Biochemist: The target is the bacteriocin immunity protein from Secundilactobacillus kimchicus.

Target sequence: MEVTKEQLNQLVDKAVEEKLSAMVDKPKRPREWTKLSQEIENHLSHFGNPDAYQLKNSINTILRIKLHVRNVYQINSSNINEARKIVQGLLNTI

Starting minibinder: MDAIERVKERYERIAEKIKEKGLPEFYELFPEVFEAALEEAKKSGDFDDVNAALNFGEFIARH

Co-folded model of the target and the binder:
Amino acid sequence: MEVTKEQLNQLVDKAVEEKLSAMVDKPKRPREWTKLSQEIENHLSHFGNPDAYQLKNSINTILRIKLHVRNVYQINSSNINEARKIVQGLLNTI
Amino acid sequence: MDAIERVKERYERIAEKIKEKGLPEFYELFPEVFEAALEEAKKSGDFDDVNAALNFGEFIARH
């Protein structure tokens, strides 16, 4: 199976463009959650996969339960301060 | 042993290790999250959230 570097770059660029277009056409991901999610991923990156991936999933689940929301996209300006406190507590334990 | 008993036993082992390590930030959070996830799993039959909570607890208990 061969994929040239150029073909890979084109696939990545297309996927990014399609994702950005979908974000404009769908209910938007709240800015507060987007920033927090990126901070979590950045913190977890040094664990490597699959640990980083599994920890992110667990943190998302714990946030949903503690904040009484069904979806992390319900983390917004009204509950972001509480979400950040929960995340900080969780990241401090690992 | 059924699924509910299995996850309760796993929870108890993890919770004891967290207590031994002295992780006070997690003492109240972990039981609360586990019980809420378990109640939902009893209704839905879906244990994904229970397992996610237990995986996190086990990770911090090991590290």

Structural biologist: The structures, and every gain, loss or lack of change in binding, are computed estimates rather than measurements.

Biochemist: What happens with binder edits Val33 to Phe and Ala37 to Ile?

Structural biologist: Predicted affinity is far lower than for the starting design. In helix 2, Val33 nestles against the target's Ile62, Ile65 and Lys66, while Ala37 just grazes Ile65. The variant has no reliable bound structure. Larger side chains may crowd this patch, but neither edit can be blamed alone.

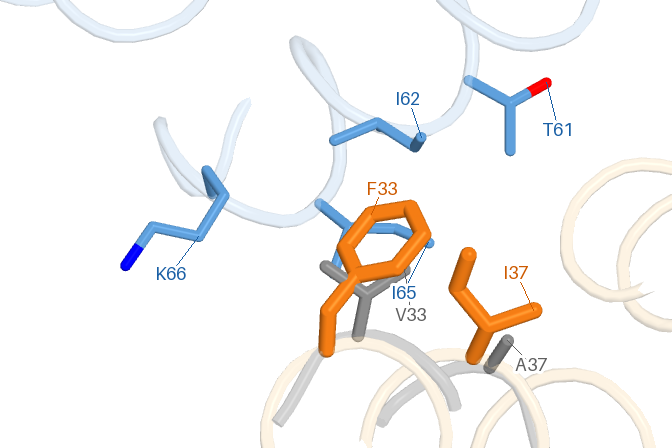
Val33 to Phe and Ala37 to Ile on the earlier pose near target Ile62, Ile65 and Lys66, with old side chains gray, new ones orange and target residues blue. Throughout, dashed lines are the polar contacts of just the one model drawn; the text goes by what most predictions agree on, which may be fewer bonds.

Biochemist: And Val33 to Glu?

Structural biologist: Computed binding goes down sharply. Glu33 forms a salt bridge with target Lys66 but gives up Ile62 and Ile65. The binder's Glu32 loses its own bridge to that lysine, although Ala37 now rests on target Ile65. The variant seems to sacrifice hydrophobic packing merely to exchange one salt bridge for another.

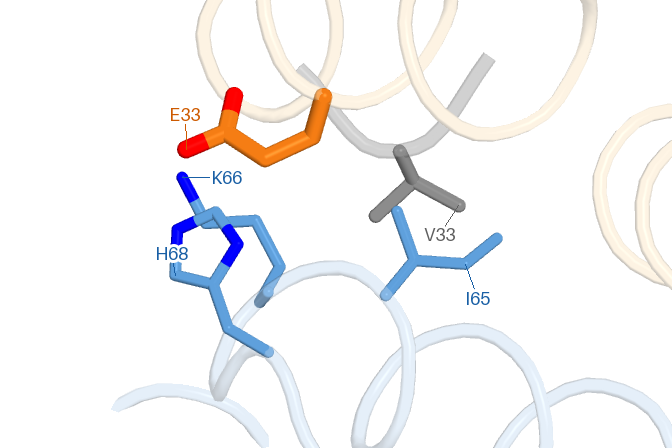
Val33 to Glu near target Ile65, Lys66 and His68, with the old binder laid onto the new pose.

Biochemist: What about Val33 to Phe with Asp49 to Tyr?

Structural biologist: That variant is far less likely to bind, by the model. Asp49, in helix 3, normally lies against target Thr61 and forms a salt bridge with Arg64. Tyrosine removes the charge, and both edits add bulk. Either could hurt, but the new contacts are too uncertain to tell.

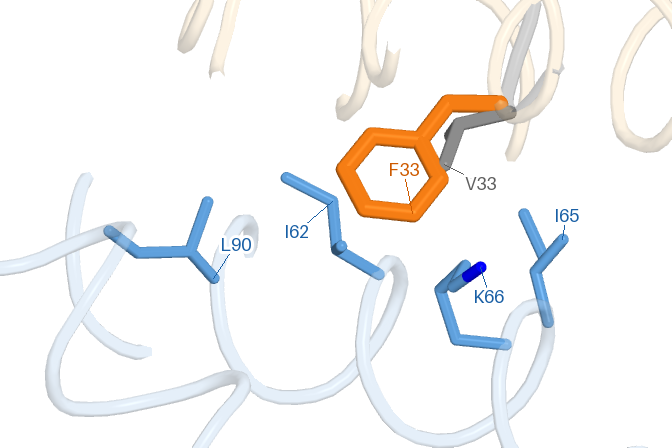
Val33 to Phe on the earlier pose, beside target Ile62, Ile65, Lys66 and Leu90.

Biochemist: How does Asp49 to Leu with Ile60 to Leu fare?

Structural biologist: The modelled interaction gets much weaker, and the binder cannot be placed with confidence. Leu49 has no charge to offer target Arg64. Leu60 reshapes a helix 3 side chain that sat against the target's Thr93 and Ile94. This pair alone cannot separate the two effects.

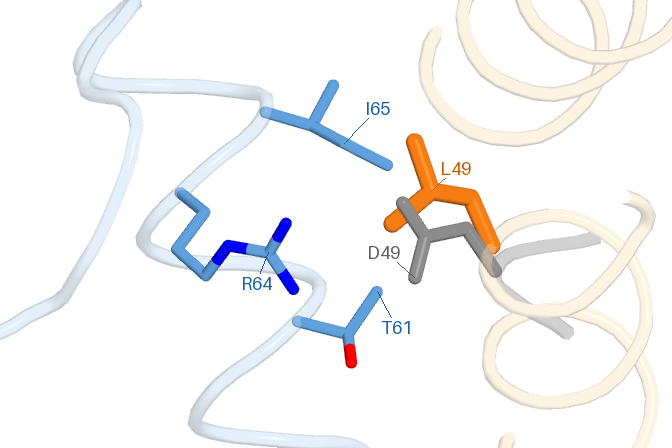
Asp49 to Leu beside target Thr61, Arg64 and Ile65.

Biochemist: What do Phe56 to Tyr and Phe59 to Met do?

Structural biologist: They are expected to reduce affinity greatly. Both sit in helix 3, where Phe56 lies among the target's Leu55, Ser58, Ile59, Ile62, Leu90 and Ile94. Tyr56 gains hydrogen bonds to Thr93 and the Leu90 backbone but loses Ile59 and Ile94. The binder's Phe59 covers target Phe47, Asp51, Leu55 and Ile94, whereas Met59 retains only Leu55. Binder Phe26 also picks up target Thr93, yet the new contacts apparently cannot repay the lost packing.

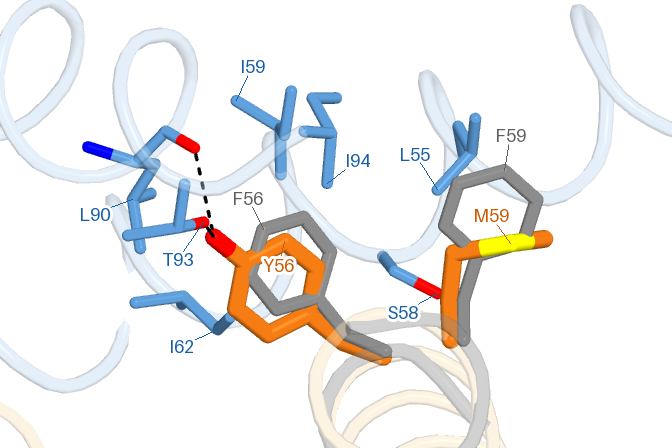
Phe56 to Tyr and Phe59 to Met near target Leu55, Leu90, Thr93 and Ile94.

Biochemist: And Asp49 to Leu by itself?

Structural biologist: Predicted affinity is again far lower, so this edit needs no help from Leu60 to do damage. No dependable structure emerges, but a plausible cause is that target Arg64 is left facing a hydrophobic side chain, without an acidic partner.

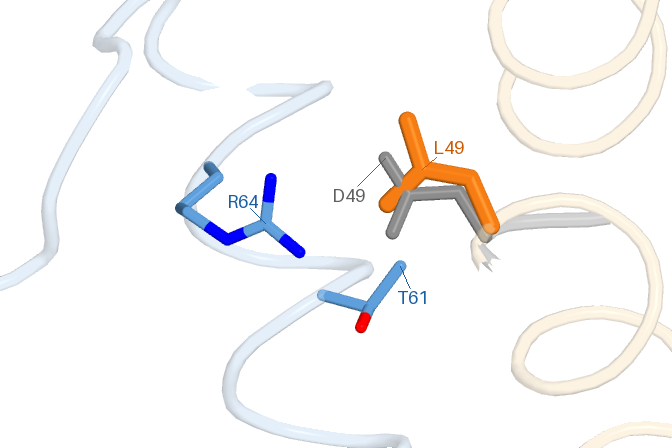
Asp49 to Leu on the earlier pose, next to target Thr61 and Arg64.

Biochemist: What comes of Ala52 to Gly?

Structural biologist: Computed binding drops steeply. This helix 3 position keeps its backbone hydrogen bond to target Ser58, but without the methyl group it no longer meets Thr61. Binder Phe26 gains contact with target Thr93. The lost packing and glycine's tendency to loosen helices could both contribute to the drop.

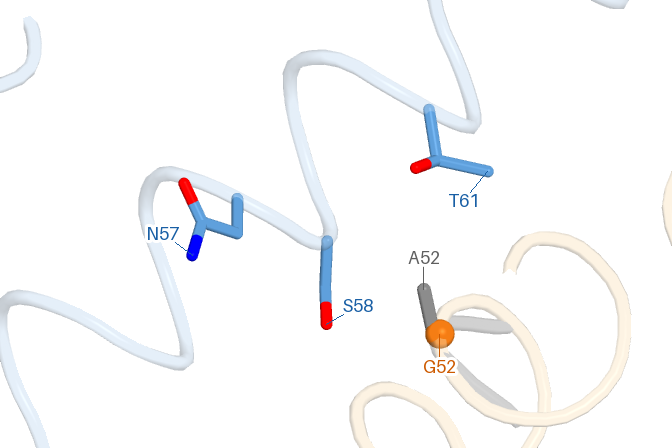
Ala52 to Gly beside target Asn57, Ser58 and Thr61.

Biochemist: How about Phe26 to Tyr with Phe56 to Val?

Structural biologist: By the model, binding is much less likely, with no trustworthy arrangement of the complex. Phe26, in helix 2, leans on target Leu90, so tyrosine brings a hydroxyl toward a hydrophobic surface. Valine may be too short to replace the ring at 56, and it suits helices less well. Their shares of the loss are unknown.

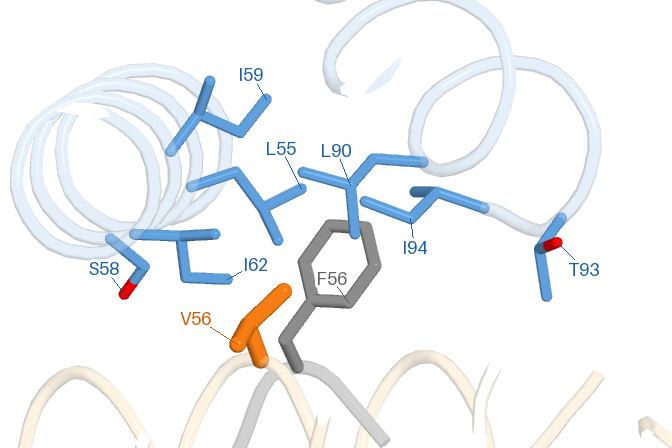
Phe56 to Val among target Leu55, Ile59, Ile62, Leu90 and Ile94.

Biochemist: And Phe56 to Leu alone?

Structural biologist: Predicted affinity is about the same, and the starting sequence remains the best design so far. Leu56 holds on to the target's Ser58, Ile62 and Ile94 while losing Leu55, Ile59 and Leu90. An aromatic ring therefore seems dispensable, though the contacts don't explain why losing that packing costs so little.

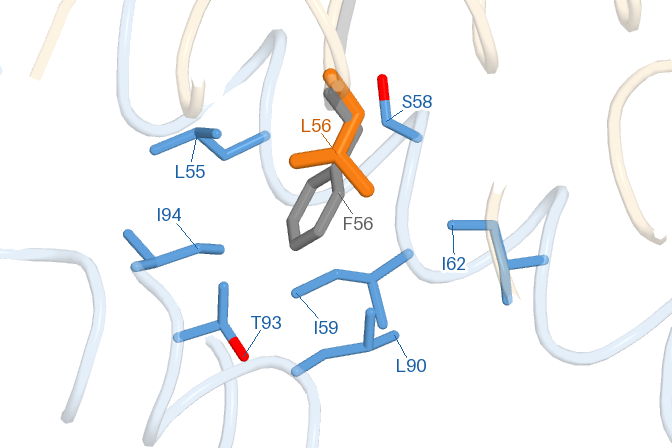
Phe56 to Leu among target Leu55, Ser58, Ile62 and Ile94.

Biochemist: What happens with Lys17 to Arg and Ile60 to Val?

Structural biologist: The modelled interaction gets stronger, and both edits are carried forward in the best design so far. Position 17, in helix 1, makes no lasting target contact with either side chain. The smaller Val60 keeps target Thr93 and lets go of Ile94, while binder Phe26 also reaches Thr93. That extra contact appeared in poorer variants too, so the gain has no clear explanation and cannot be assigned to either edit.

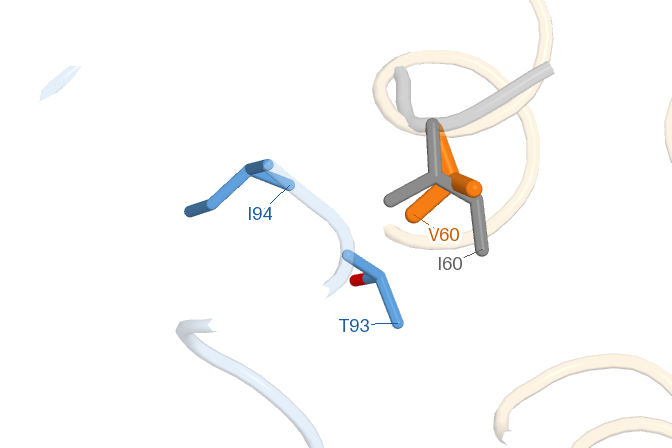
Ile60 to Val beside target Thr93 and Ile94.

Biochemist: From that design, what do Glu32 to Lys and Phe56 to Met do?

Structural biologist: Computed binding goes down. Glu32, in helix 2, lies along target Lys66 and pairs with its charge, whereas Lys32 finds no stable partner, plausibly because like charges repel. Met56 retains the target's Leu55, Ser58 and Ile62 but loses Ile59, Leu90 and Ile94. Either edit could be responsible, and a new hydrogen bond from binder Asp49 to target Thr61 does not rescue the pair.

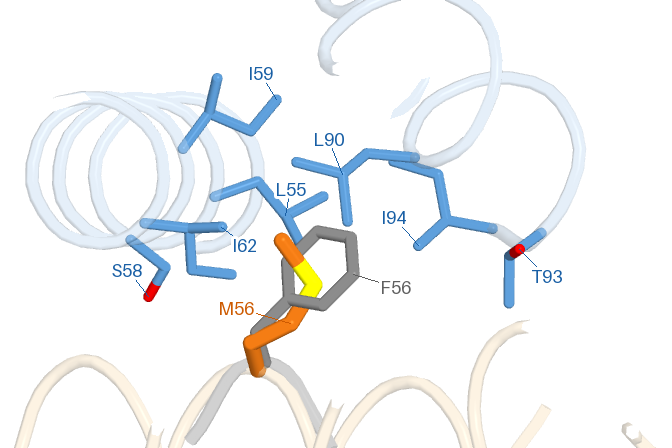
Phe56 to Met among target Leu55, Ser58, Ile62, Leu90 and Ile94.

Biochemist: What about Glu32 to Arg with Val33 to Met?

Structural biologist: A large reduction in affinity is expected, and the binder's placement becomes uncertain. Arginine puts a positive charge where glutamate paired with target Lys66. Methionine lengthens a side chain that already reaches the target's Ile62 and Lys66. Repulsion and crowding are both reasonable guesses.

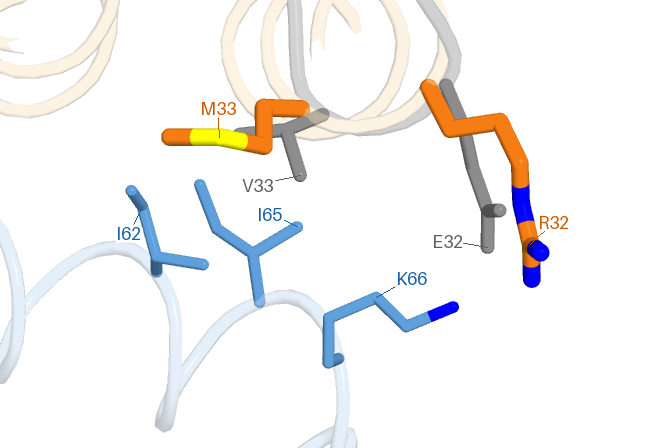
Glu32 to Arg and Val33 to Met on the earlier pose, near target Ile62, Ile65 and Lys66.

Biochemist: And Phe26 to Leu?

Structural biologist: Predicted affinity is higher, so Leu26 joins Arg17 and Val60 in the best design so far. It keeps target Thr93 and gives up Leu90. The binder's Glu25 now settles against target Gly89 and Thr93, while its Val33 trades target Lys66 for Ile65. The smaller hydrophobic side chain may let helix 2 seat more snugly.

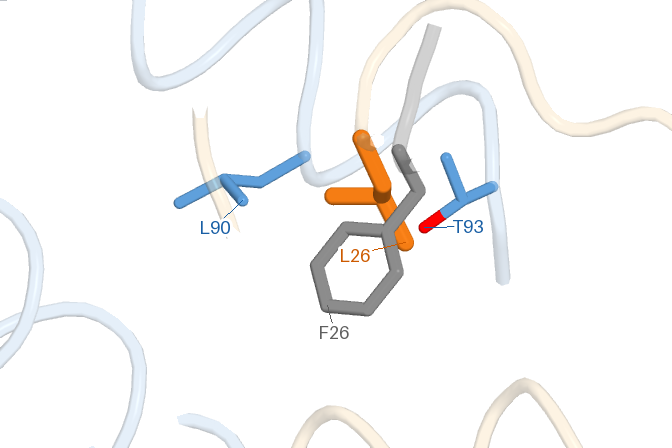
Phe26 to Leu beside target Leu90 and Thr93.

Biochemist: How do Glu32 to Asp and Phe56 to Met compare with that?

Structural biologist: The modelled interaction gets weaker. Asp32 preserves the salt bridge to target Lys66, but the shorter side chain no longer packs along it. Met56 keeps the ring's partners except target Ile94, and binder Val33 regains Lys66. Charge alone may be insufficient at 32, though methionine could equally account for the decline.

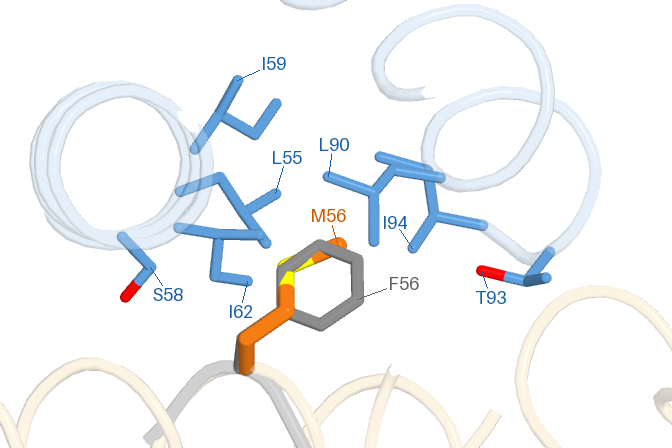
Phe56 to Met surrounded by target Leu55, Ile59, Ile62, Leu90 and Ile94.

Biochemist: What does Asp49 to Pro do?

Structural biologist: Computed binding is essentially unchanged, and Asp49 stays. Proline only brushes the target's Thr61, Arg64 and Ile65, but binder Glu40 takes over the salt bridge to Arg64. That replacement may explain why proline is tolerated here while leucine, in the starting design, was not.

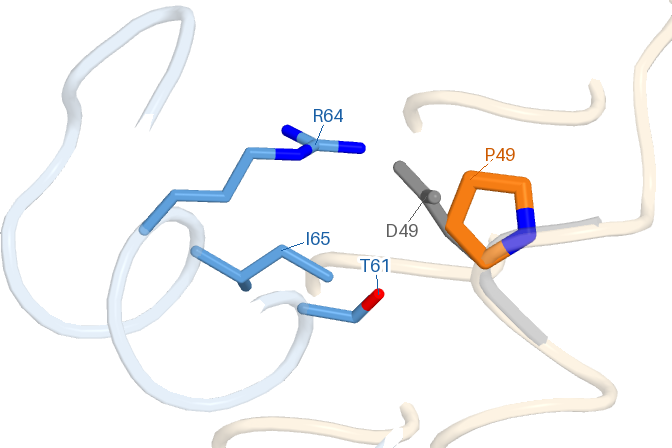
Asp49 to Pro near target Thr61, Arg64 and Ile65.

Biochemist: And Glu32 to Gln with Val33 to Phe?

Structural biologist: The model makes this variant far less likely to bind. Neutral Gln32 offers target Lys66 a hydrogen bond in place of the salt bridge and packing. Phe33 keeps target Ile62 but loses Ile65 despite its size. Every variant containing Phe33 fares badly, which suggests a poor fit, although that edit never appears alone.

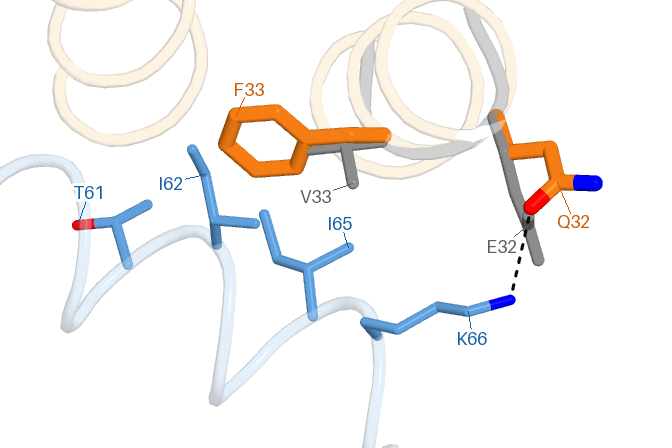
Glu32 to Gln and Val33 to Phe beside target Ile62, Ile65 and Lys66.

Biochemist: What about Lys19 to Arg?

Structural biologist: Predicted affinity stays about level, and the edit is not kept. Neither side chain engages the target consistently from this helix 1 position, and the positive charge is preserved, so the interface probably senses little difference.

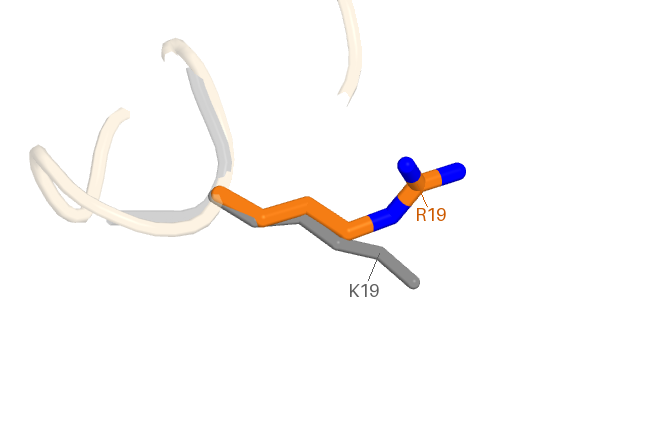
Lys19 to Arg, with no target residue close enough to be drawn.

Biochemist: And Leu29 to Ala?

Structural biologist: Computed binding falls a long way. Leu29, in helix 2, spans the target's Lys66 and Leu90, while alanine scarcely reaches Lys66. Binder Glu25 also loses target Gly89 and Thr93, and Glu32 stops packing against Lys66, although Val33 regains that contact. Leucine's bulk seems both to fill the interface and to position its neighbours, and it stays.

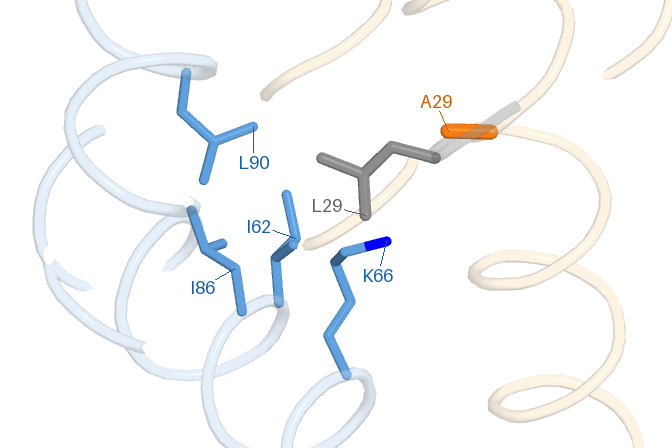
Leu29 to Ala among target Ile62, Lys66, Ile86 and Leu90.

Biochemist: Which design is best overall?

Structural biologist: The one carrying Lys17 to Arg, Phe26 to Leu and Ile60 to Val. Its predicted affinity is far higher than the starting design's, and its interface is modelled with confidence.

Final sequence: MDAIERVKERYERIAERIKEKGLPELYELFPEVFEAALEEAKKSGDFDDVNAALNFGEFVARH

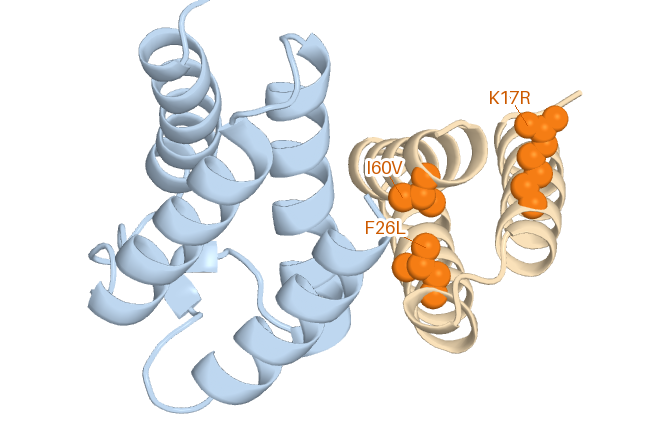
The final complex, with the target pale blue, the binder pale orange, and the changed side chains Arg17, Leu26 and Val60 as orange spheres.

Biochemist: So what does this target want from a binder?

Structural biologist: The predictions favor well-sized hydrophobic side chains on helices 2 and 3, with acidic partners for the target's Lys66 and Arg64. On helix 2, that means Leu29 against target Lys66 and Leu90, compact Val33 against Ile62 and Ile65, and Glu32 paired with Lys66. At 26, leucine is preferred to phenylalanine, and it lies with Glu25 against target Thr93.

On helix 3, they favor Ala52 against target Thr61 and a sizeable hydrophobic residue at 56, either phenylalanine or leucine, reaching Ile62 and Ile94. Binder Phe59 covers the patch around target Phe47 and Leu55, and Val60 meets Thr93, though neither position is tested alone. Asp49 supplies the charge for target Arg64, a role binder Glu40 can apparently sometimes fill.

The clearest things to avoid are glutamate at 33, leucine at 49, glycine at 52 and alanine at 29. With less certainty, since they come only in pairs, the predictions also disfavor bulky residues at 33, positive charge at 32, and tyrosine, valine or methionine at 56. New polar contacts appear to be a poor trade when they cost hydrophobic packing.